# Editing a minibinder against a polyketide cyclase

The target is a polyketide cyclase from *Streptomyces purpureus*.

Target sequence: MWEYERTEDVEVSRAVVWPWYSQVGLWARWDDEVHEVELDGPFAEGVAGRLTLKGQEPVPFRLTDVEEGVCFTTRTPVPGAELRFAHRLTDLPGGGTRITHQAAIEGLGAAGLVPVLAPSIEAGLPMALRSLARTVAHEGTAGSPDVKD

Starting binder sequence: LERKAYEMKKEIFKRKKELMEEFQEYVDNNEELPEEFIERAEDYQEFYDEYVEVVEELEEERRRRRRRGRR

Every structure and outcome here is a model's prediction, not an experimental measurement.

## 1. Lys16Ala/Tyr44Phe

Is Lys16Ala/Tyr44Phe in the binder likely to hurt the interaction with the target? Yes, it is predicted to hurt, so the starting design remains the parent sequence.

In the parent, binder Lys16 grazes target Val116, Leu117 and Ser120, while binder Tyr44 grazes target Pro115, Val116 and Pro119. The mutant, lacking a long charged side chain and a hydroxyl, cannot be placed reliably on the target. Either edit could be responsible.

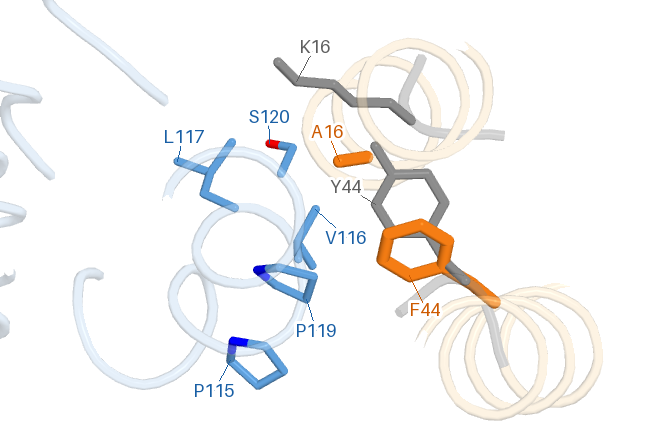
Lys16Ala/Tyr44Phe near target Pro115, Val116, Leu117, Pro119 and Ser120, with old side chains gray, new ones orange and target residues blue. These views use one predicted model apiece and draw its polar contacts as dashes; the discussion ignores those that don't recur across predictions.

## 2. Phe37Gln/Tyr44Ile

Is Phe37Gln/Tyr44Ile a gain-of-affinity pair? No, predicted affinity falls, and the parent sequence stays.

Binder Phe37 rests against target Val116, which binder Tyr44 also brushes. With both rings gone, no dependable binding arrangement emerges, perhaps because this nonpolar patch loses its cover.

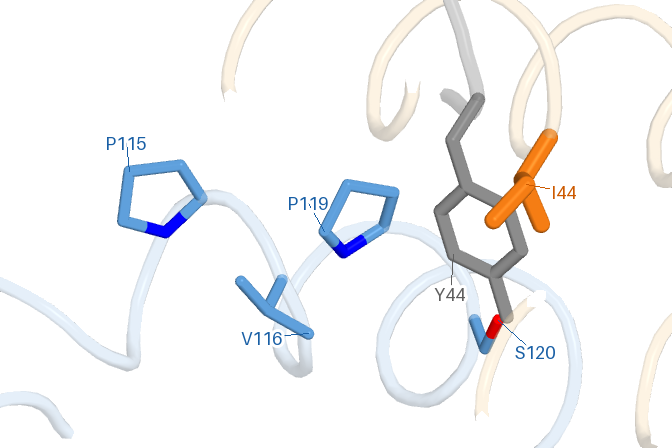
Tyr44Ile beside target Pro115, Val116, Pro119 and Ser120.

## 3. Arg40Lys

Does Arg40Lys help or hurt? It helps in the prediction, and the mutant becomes the parent sequence.

Position 40, in the binder's second helix, keeps its positive charge and makes no lasting target contact with either side chain. Elsewhere, binder Tyr48 loses its contact with target Ala123. The contacts do not explain the gain.

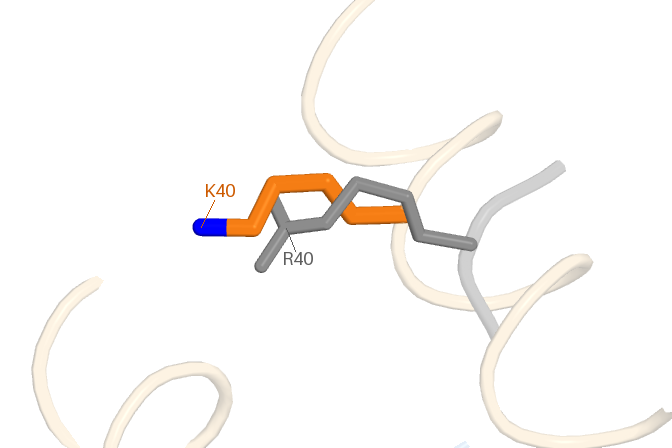
Arg40Lys, with no target residue near enough to draw.

## 4. Lys16Arg/Phe23His

Does binding get worse or better with Lys16Arg/Phe23His? Much worse, the model predicts, and neither edit is kept.

In the binder's first helix, Arg16 hydrogen-bonds to target Gln56 and lies against target Val116, both of which lysine only skimmed. Binder His23 retains phenylalanine's contacts with target Pro79, Gly109, Gly112 and Leu113, adding hydrogen bonds to the backbone of Pro79 and Gly109. Binder Met20 reaches target Val78, but binder Val27 leaves target Pro79. The new bonds may not repay the cost of burying polar groups, though the edits cannot be judged separately.

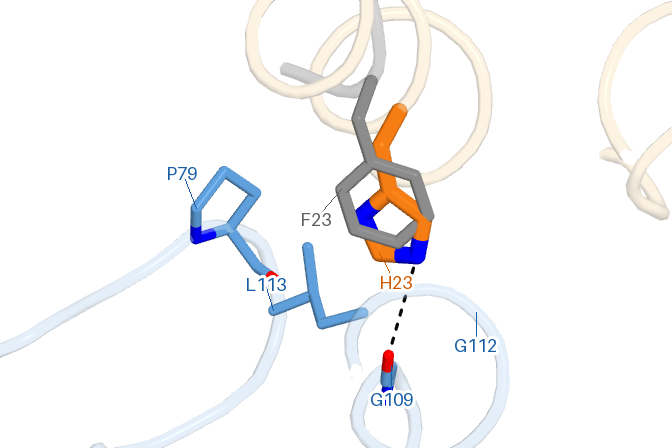
Phe23His among target Pro79, Gly109, Gly112 and Leu113.

## 5. Ala41Glu/Tyr48Phe

Is complex formation favored or disfavored by Ala41Glu/Tyr48Phe? It is predicted to be strongly disfavored, so the parent sequence stands.

Binder Ala41 sits against target Pro115, and binder Tyr48 against target Pro119 and Ser120. The mutant's placement is too uncertain to give new contacts. A larger, charged residue facing proline's nonpolar ring is a plausible problem, but the lost tyrosine hydroxyl may also matter.

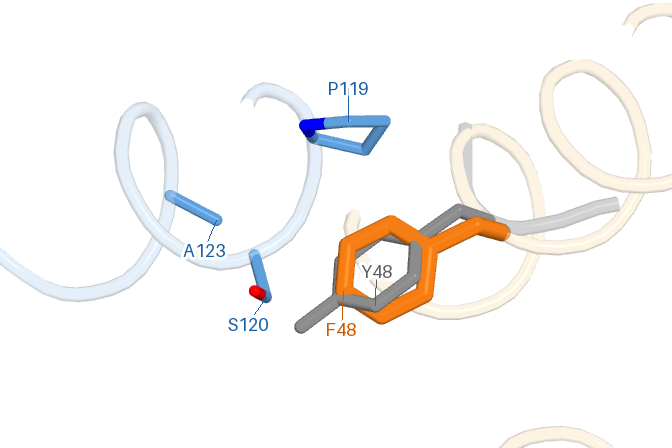
Tyr48Phe, laid onto the parent's pose, beside target Pro119, Ser120 and Ala123.

## 6. Tyr44Phe

Is Tyr44Phe alone likely to hurt the interaction? Yes, the predicted damage is large, and the edit is dropped.

In the current parent, binder Tyr44 lies against target Val116 and Pro119. Removing only its hydroxyl leaves the model unsure where the binder sits. The hydroxyl therefore seems to matter, although no hydrogen bond to the target shows why.

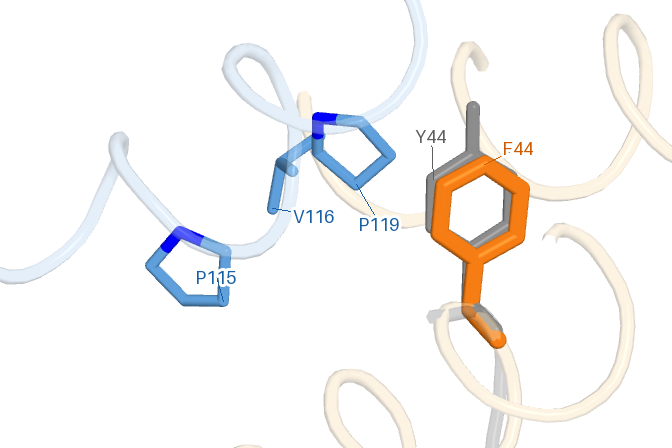
Tyr44Phe, laid onto the parent's pose, near target Pro115, Val116 and Pro119.

## 7. Ala41Gly

Is Ala41Gly a gain-of-affinity edit? No, predicted affinity drops sharply, and alanine stays.

The methyl group of binder Ala41 nestles against target Pro115, whereas glycine only skims target Pro115 and Pro119. Losing that close fit probably matters, and glycine's flexibility may also loosen the binder's second helix.

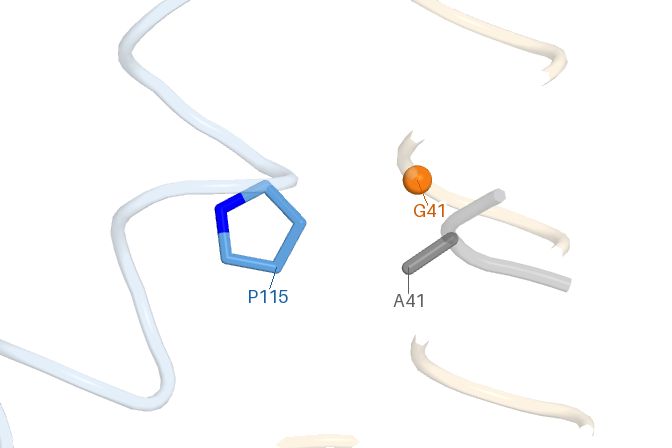
Ala41Gly opposite target Pro115.

## 8. Gln45Arg

Does Gln45Arg help or hurt? It is predicted to help, and joins Arg40Lys in the parent sequence.

Binder Gln45, in the second helix, leans on target Pro119. Arginine preserves that contact and adds a salt bridge to target Glu122. It probably suits the site because its hydrocarbon stem can cover the proline while its positive tip reaches the carboxylate.

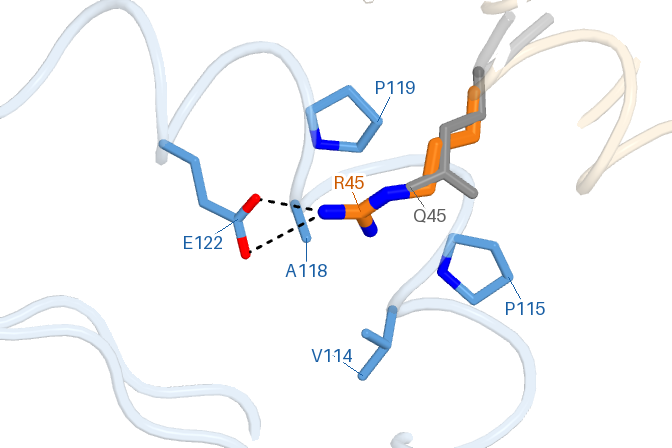
Gln45Arg with target Val114, Pro115, Ala118, Pro119 and Glu122.

## 9. Val27Thr/Ala41Leu

Is binding worse or better with Val27Thr/Ala41Leu? Far worse, by prediction, so both edits are discarded.

Binder Val27 rests on target Pro79, while the more polar threonine merely brushes target Gly80. Binder Leu41 still meets target Pro115, but its bulk earns no new partner. Lost nonpolar contact at 27, crowding at 41, or both could explain the decline.

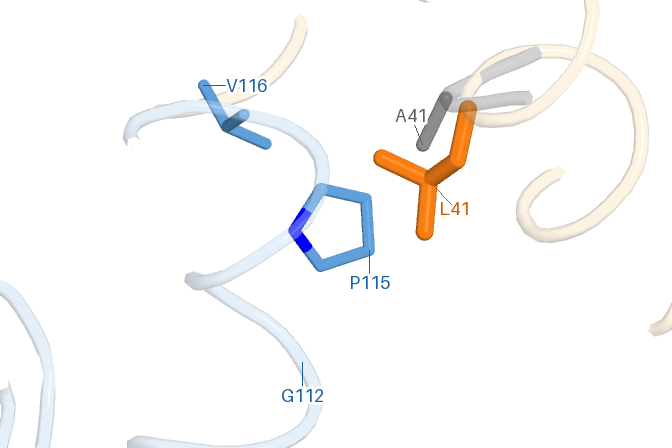
Ala41Leu near target Gly112, Pro115 and Val116.

## 10. Tyr44Phe

With binder Arg45 in place, is complex formation favored or disfavored by Tyr44Phe? Disfavored, the model predicts, and tyrosine stays.

This time the mutant can be placed. Binder Phe44 keeps tyrosine's contact with target Val116 but loses target Pro119, while binder Lys16 gains a hydrogen bond to target Ser120. The hydroxyl may help position the ring along the target helix.

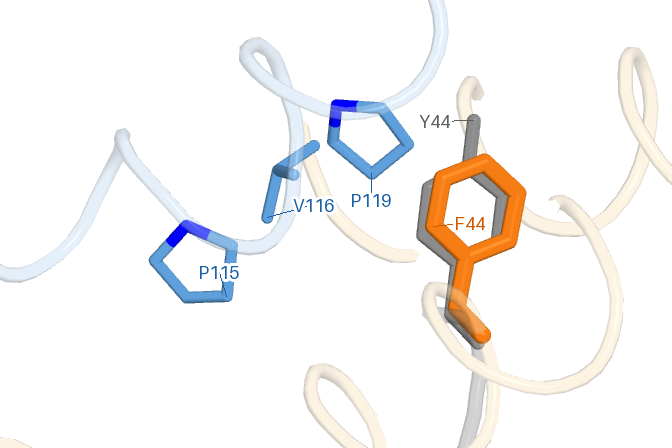
Tyr44Phe alongside target Pro115, Val116 and Pro119.

## 11. Ala41Met

Is Ala41Met likely to hurt the interaction? Yes, it is predicted to hurt badly, and the parent sequence is unchanged.

Binder Met41 keeps alanine's contact with target Pro115 and extends to target Val116, so a wider reach does not guarantee a better design. Since glycine also fares poorly, the likely requirement is a small side chain that fills the gap without pushing the helices apart.

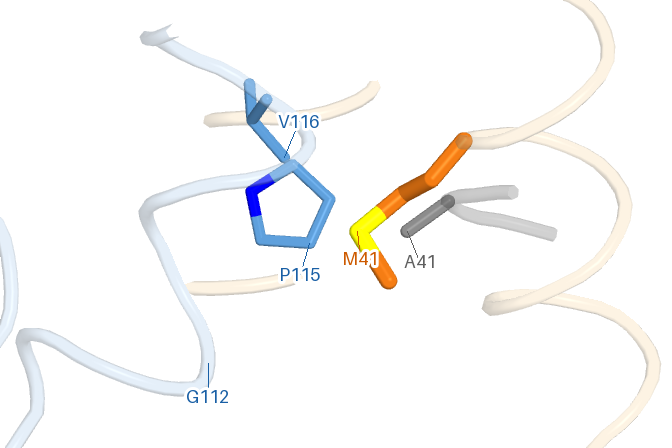
Ala41Met facing target Gly112, Pro115 and Val116.

## 12. Arg45Leu

Does Arg45Leu bring a gain in affinity? No, it greatly reduces predicted affinity, so arginine is retained.

Binder Arg45 covers target Pro119 and pairs with target Glu122. Leucine is shorter and uncharged, and the mutant finds no convincing position on the target. This supports the inference that the salt bridge is valuable.

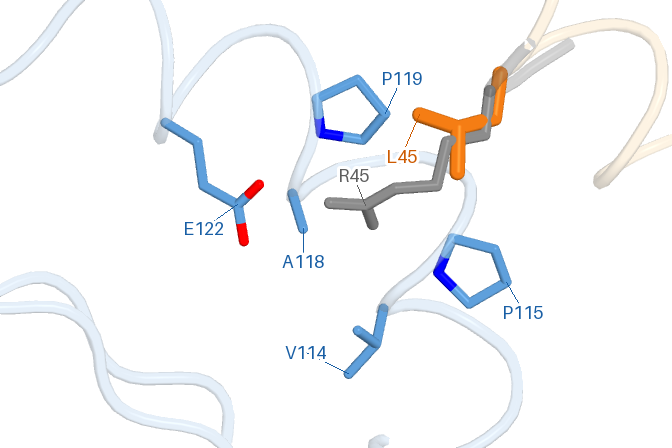
Arg45Leu, laid onto the parent's pose, near target Pro115, Pro119 and Glu122.

## 13. Tyr48Met

Does Tyr48Met help or hurt? It hurts in the prediction and is set aside.

Binder Met48 keeps tyrosine's contacts with target Pro119 and Ser120 and adds target Ala123. Binder Lys16 gains a hydrogen bond to target Ser120, and target Val116 trades binder Tyr44 for binder Phe37. These shifts do not clearly explain the loss, though a rigid ring may suit the site better than a flexible chain.

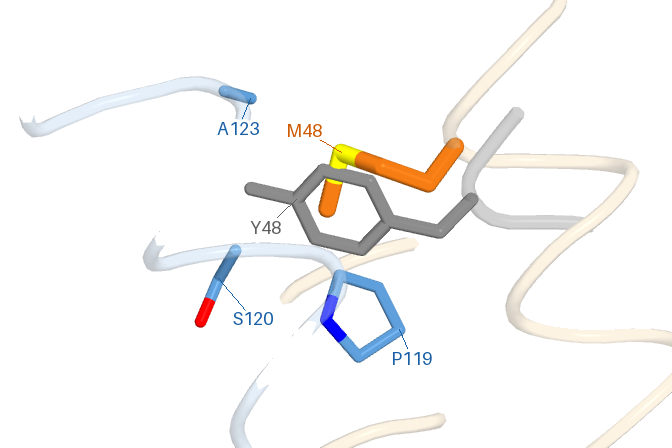
Tyr48Met beside target Pro119, Ser120 and Ala123.

## 14. Lys16Gln/Leu19Asn

Does binding get worse or better with Lys16Gln/Leu19Asn? It is predicted to get worse, and the parent sequence stays.

Binder Gln16, like lysine, skims target Val116, Leu117 and Ser120, but it no longer reaches target Gln56. Binder Asn19 takes leucine's place against target Val116, which again trades binder Tyr44 for Phe37. Binder Leu33 and Tyr48 pick up target Gly112 and Ala123, respectively. Setting a polar amide against valine may be costly, but so may losing lysine's charge.

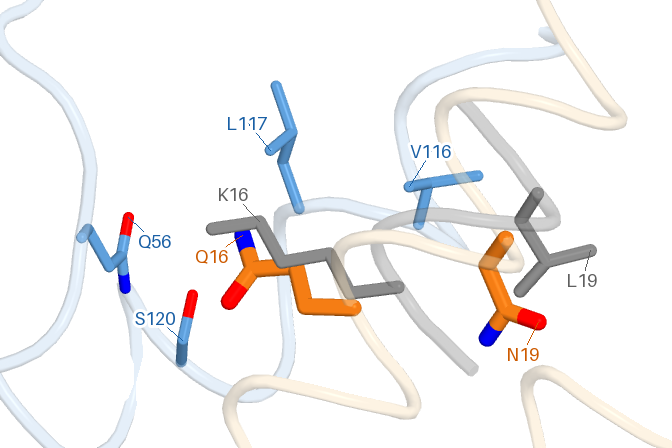
Lys16Gln/Leu19Asn with target Gln56, Val116, Leu117 and Ser120.

## 15. Phe23Met/Phe37Tyr

Is complex formation favored or disfavored by Phe23Met/Phe37Tyr? It is predicted to be strongly favored, and both edits enter the parent sequence.

Binder Met23 preserves phenylalanine's contacts with target Pro79, Gly109, Gly112 and Leu113. Binder Phe37 only grazes target Gly112 and Val116, whereas tyrosine settles against Gly112 and hydrogen-bonds to its backbone. The gain comes even though binder Lys9 loses its salt bridge to target Glu33 and binder Tyr44 leaves target Pro119.

Glycine leaves its backbone accessible, which plausibly suits tyrosine's hydroxyl, and flexible methionine may adapt well to the neighboring surface. Neither edit is tested alone, so the credit belongs to the pair.

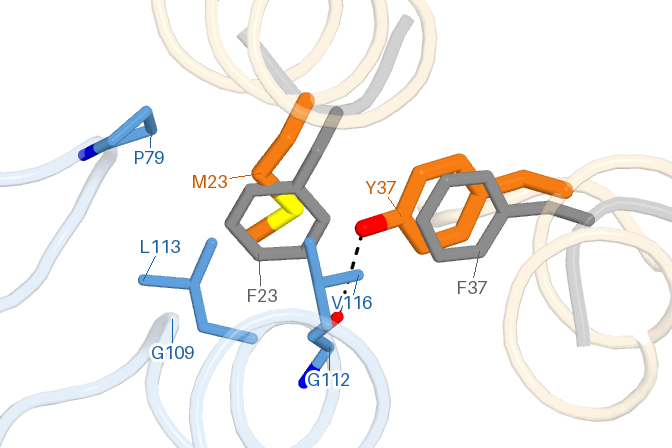
Phe23Met/Phe37Tyr among target Pro79, Gly109, Gly112, Leu113 and Val116.

## 16. Tyr44Phe/Arg45Ile

Is Tyr44Phe/Arg45Ile likely to hurt the interaction? Yes, the model expects it to, and neither edit is carried forward.

Binder Phe44 still meets target Val116. Binder Ile45 keeps arginine's contact with target Pro115 but gives up target Pro119 and the salt bridge to Glu122. Earlier mutants suggest that both positions could contribute to the loss.

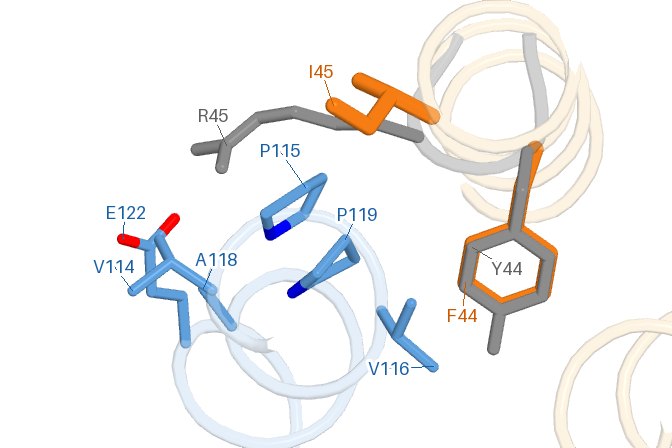
Tyr44Phe/Arg45Ile near target Pro115, Val116, Pro119 and Glu122.

## 17. Gln24Leu

Is Gln24Leu a gain-of-affinity edit? No, it lowers predicted affinity, and glutamine stays.

Both side chains reach from the binder's first helix to Pro79 in a target loop. The contacts leave the difference unexplained.

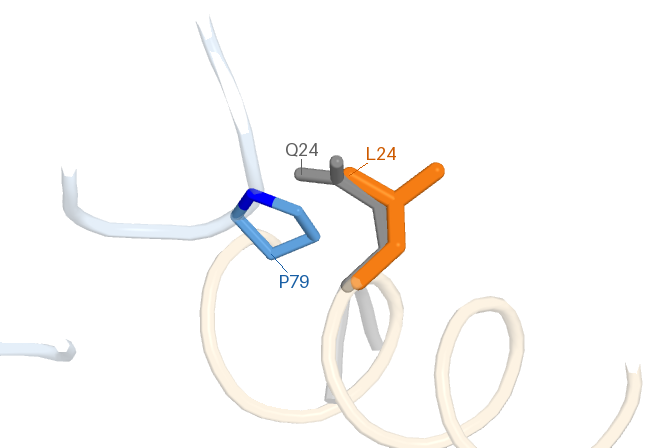
Gln24Leu next to target Pro79.

## The final design

The best design overall is mutant 15, which carries Phe23Met/Phe37Tyr/Arg40Lys/Gln45Arg relative to the start. It is predicted to be far better than the starting binder, and its interface is modelled with confidence.

Final binder sequence: LERKAYEMKKEIFKRKKELMEEMQEYVDNNEELPEEYIEKAEDYREFYDEYVEVVEELEEERRRRRRRGRR

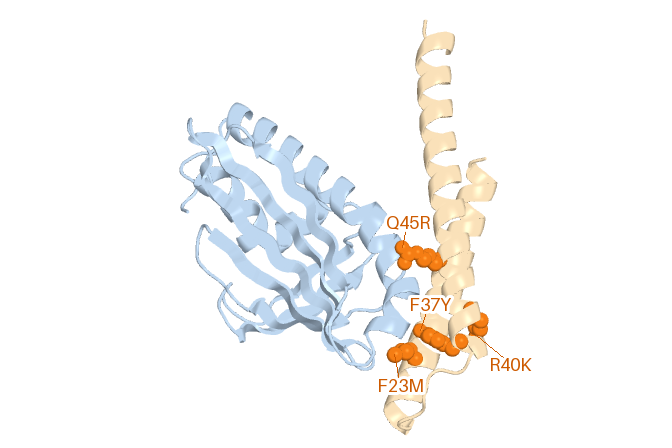
The whole final complex, with the target pale blue, the binder pale orange and the side chains that differ from the start as orange spheres.

## What this target wants from a binder

The predictions favor two binder helices covering the target's largely nonpolar helical stretch from Gly112 to Ser120 and its loop at Pro79.

On the binder's first helix, the favored design uses nonpolar side chains: Leu19 against target Val116, Met20 and Met23 spanning target Pro79 and Leu113, and Val27 against target Pro79 and Gly80. It also keeps binder Gln24 beside that loop, while binder Phe13 and Lys16 meet target Gln56, the lysine through a hydrogen bond.

On the second helix, the predictions favor Tyr37, introduced together with Met23, hydrogen-bonded to the backbone of target Gly112. They prefer a small alanine at binder position 41 against target Pro115, and a long, positive arginine at 45 reaching target Glu122. Binder tyrosines at 44 and 48 cover target Val116, Pro119 and Ser120. Lysine is preferred to arginine at binder position 40, for no evident contact reason.

The predictions argue against shrinking or enlarging binder Ala41, removing the Tyr44 hydroxyl, making position 45 nonpolar, or introducing Met48 or Leu24. More polar residues at binder positions 19, 23 and 27 also look unfavorable, although that evidence comes only from paired edits.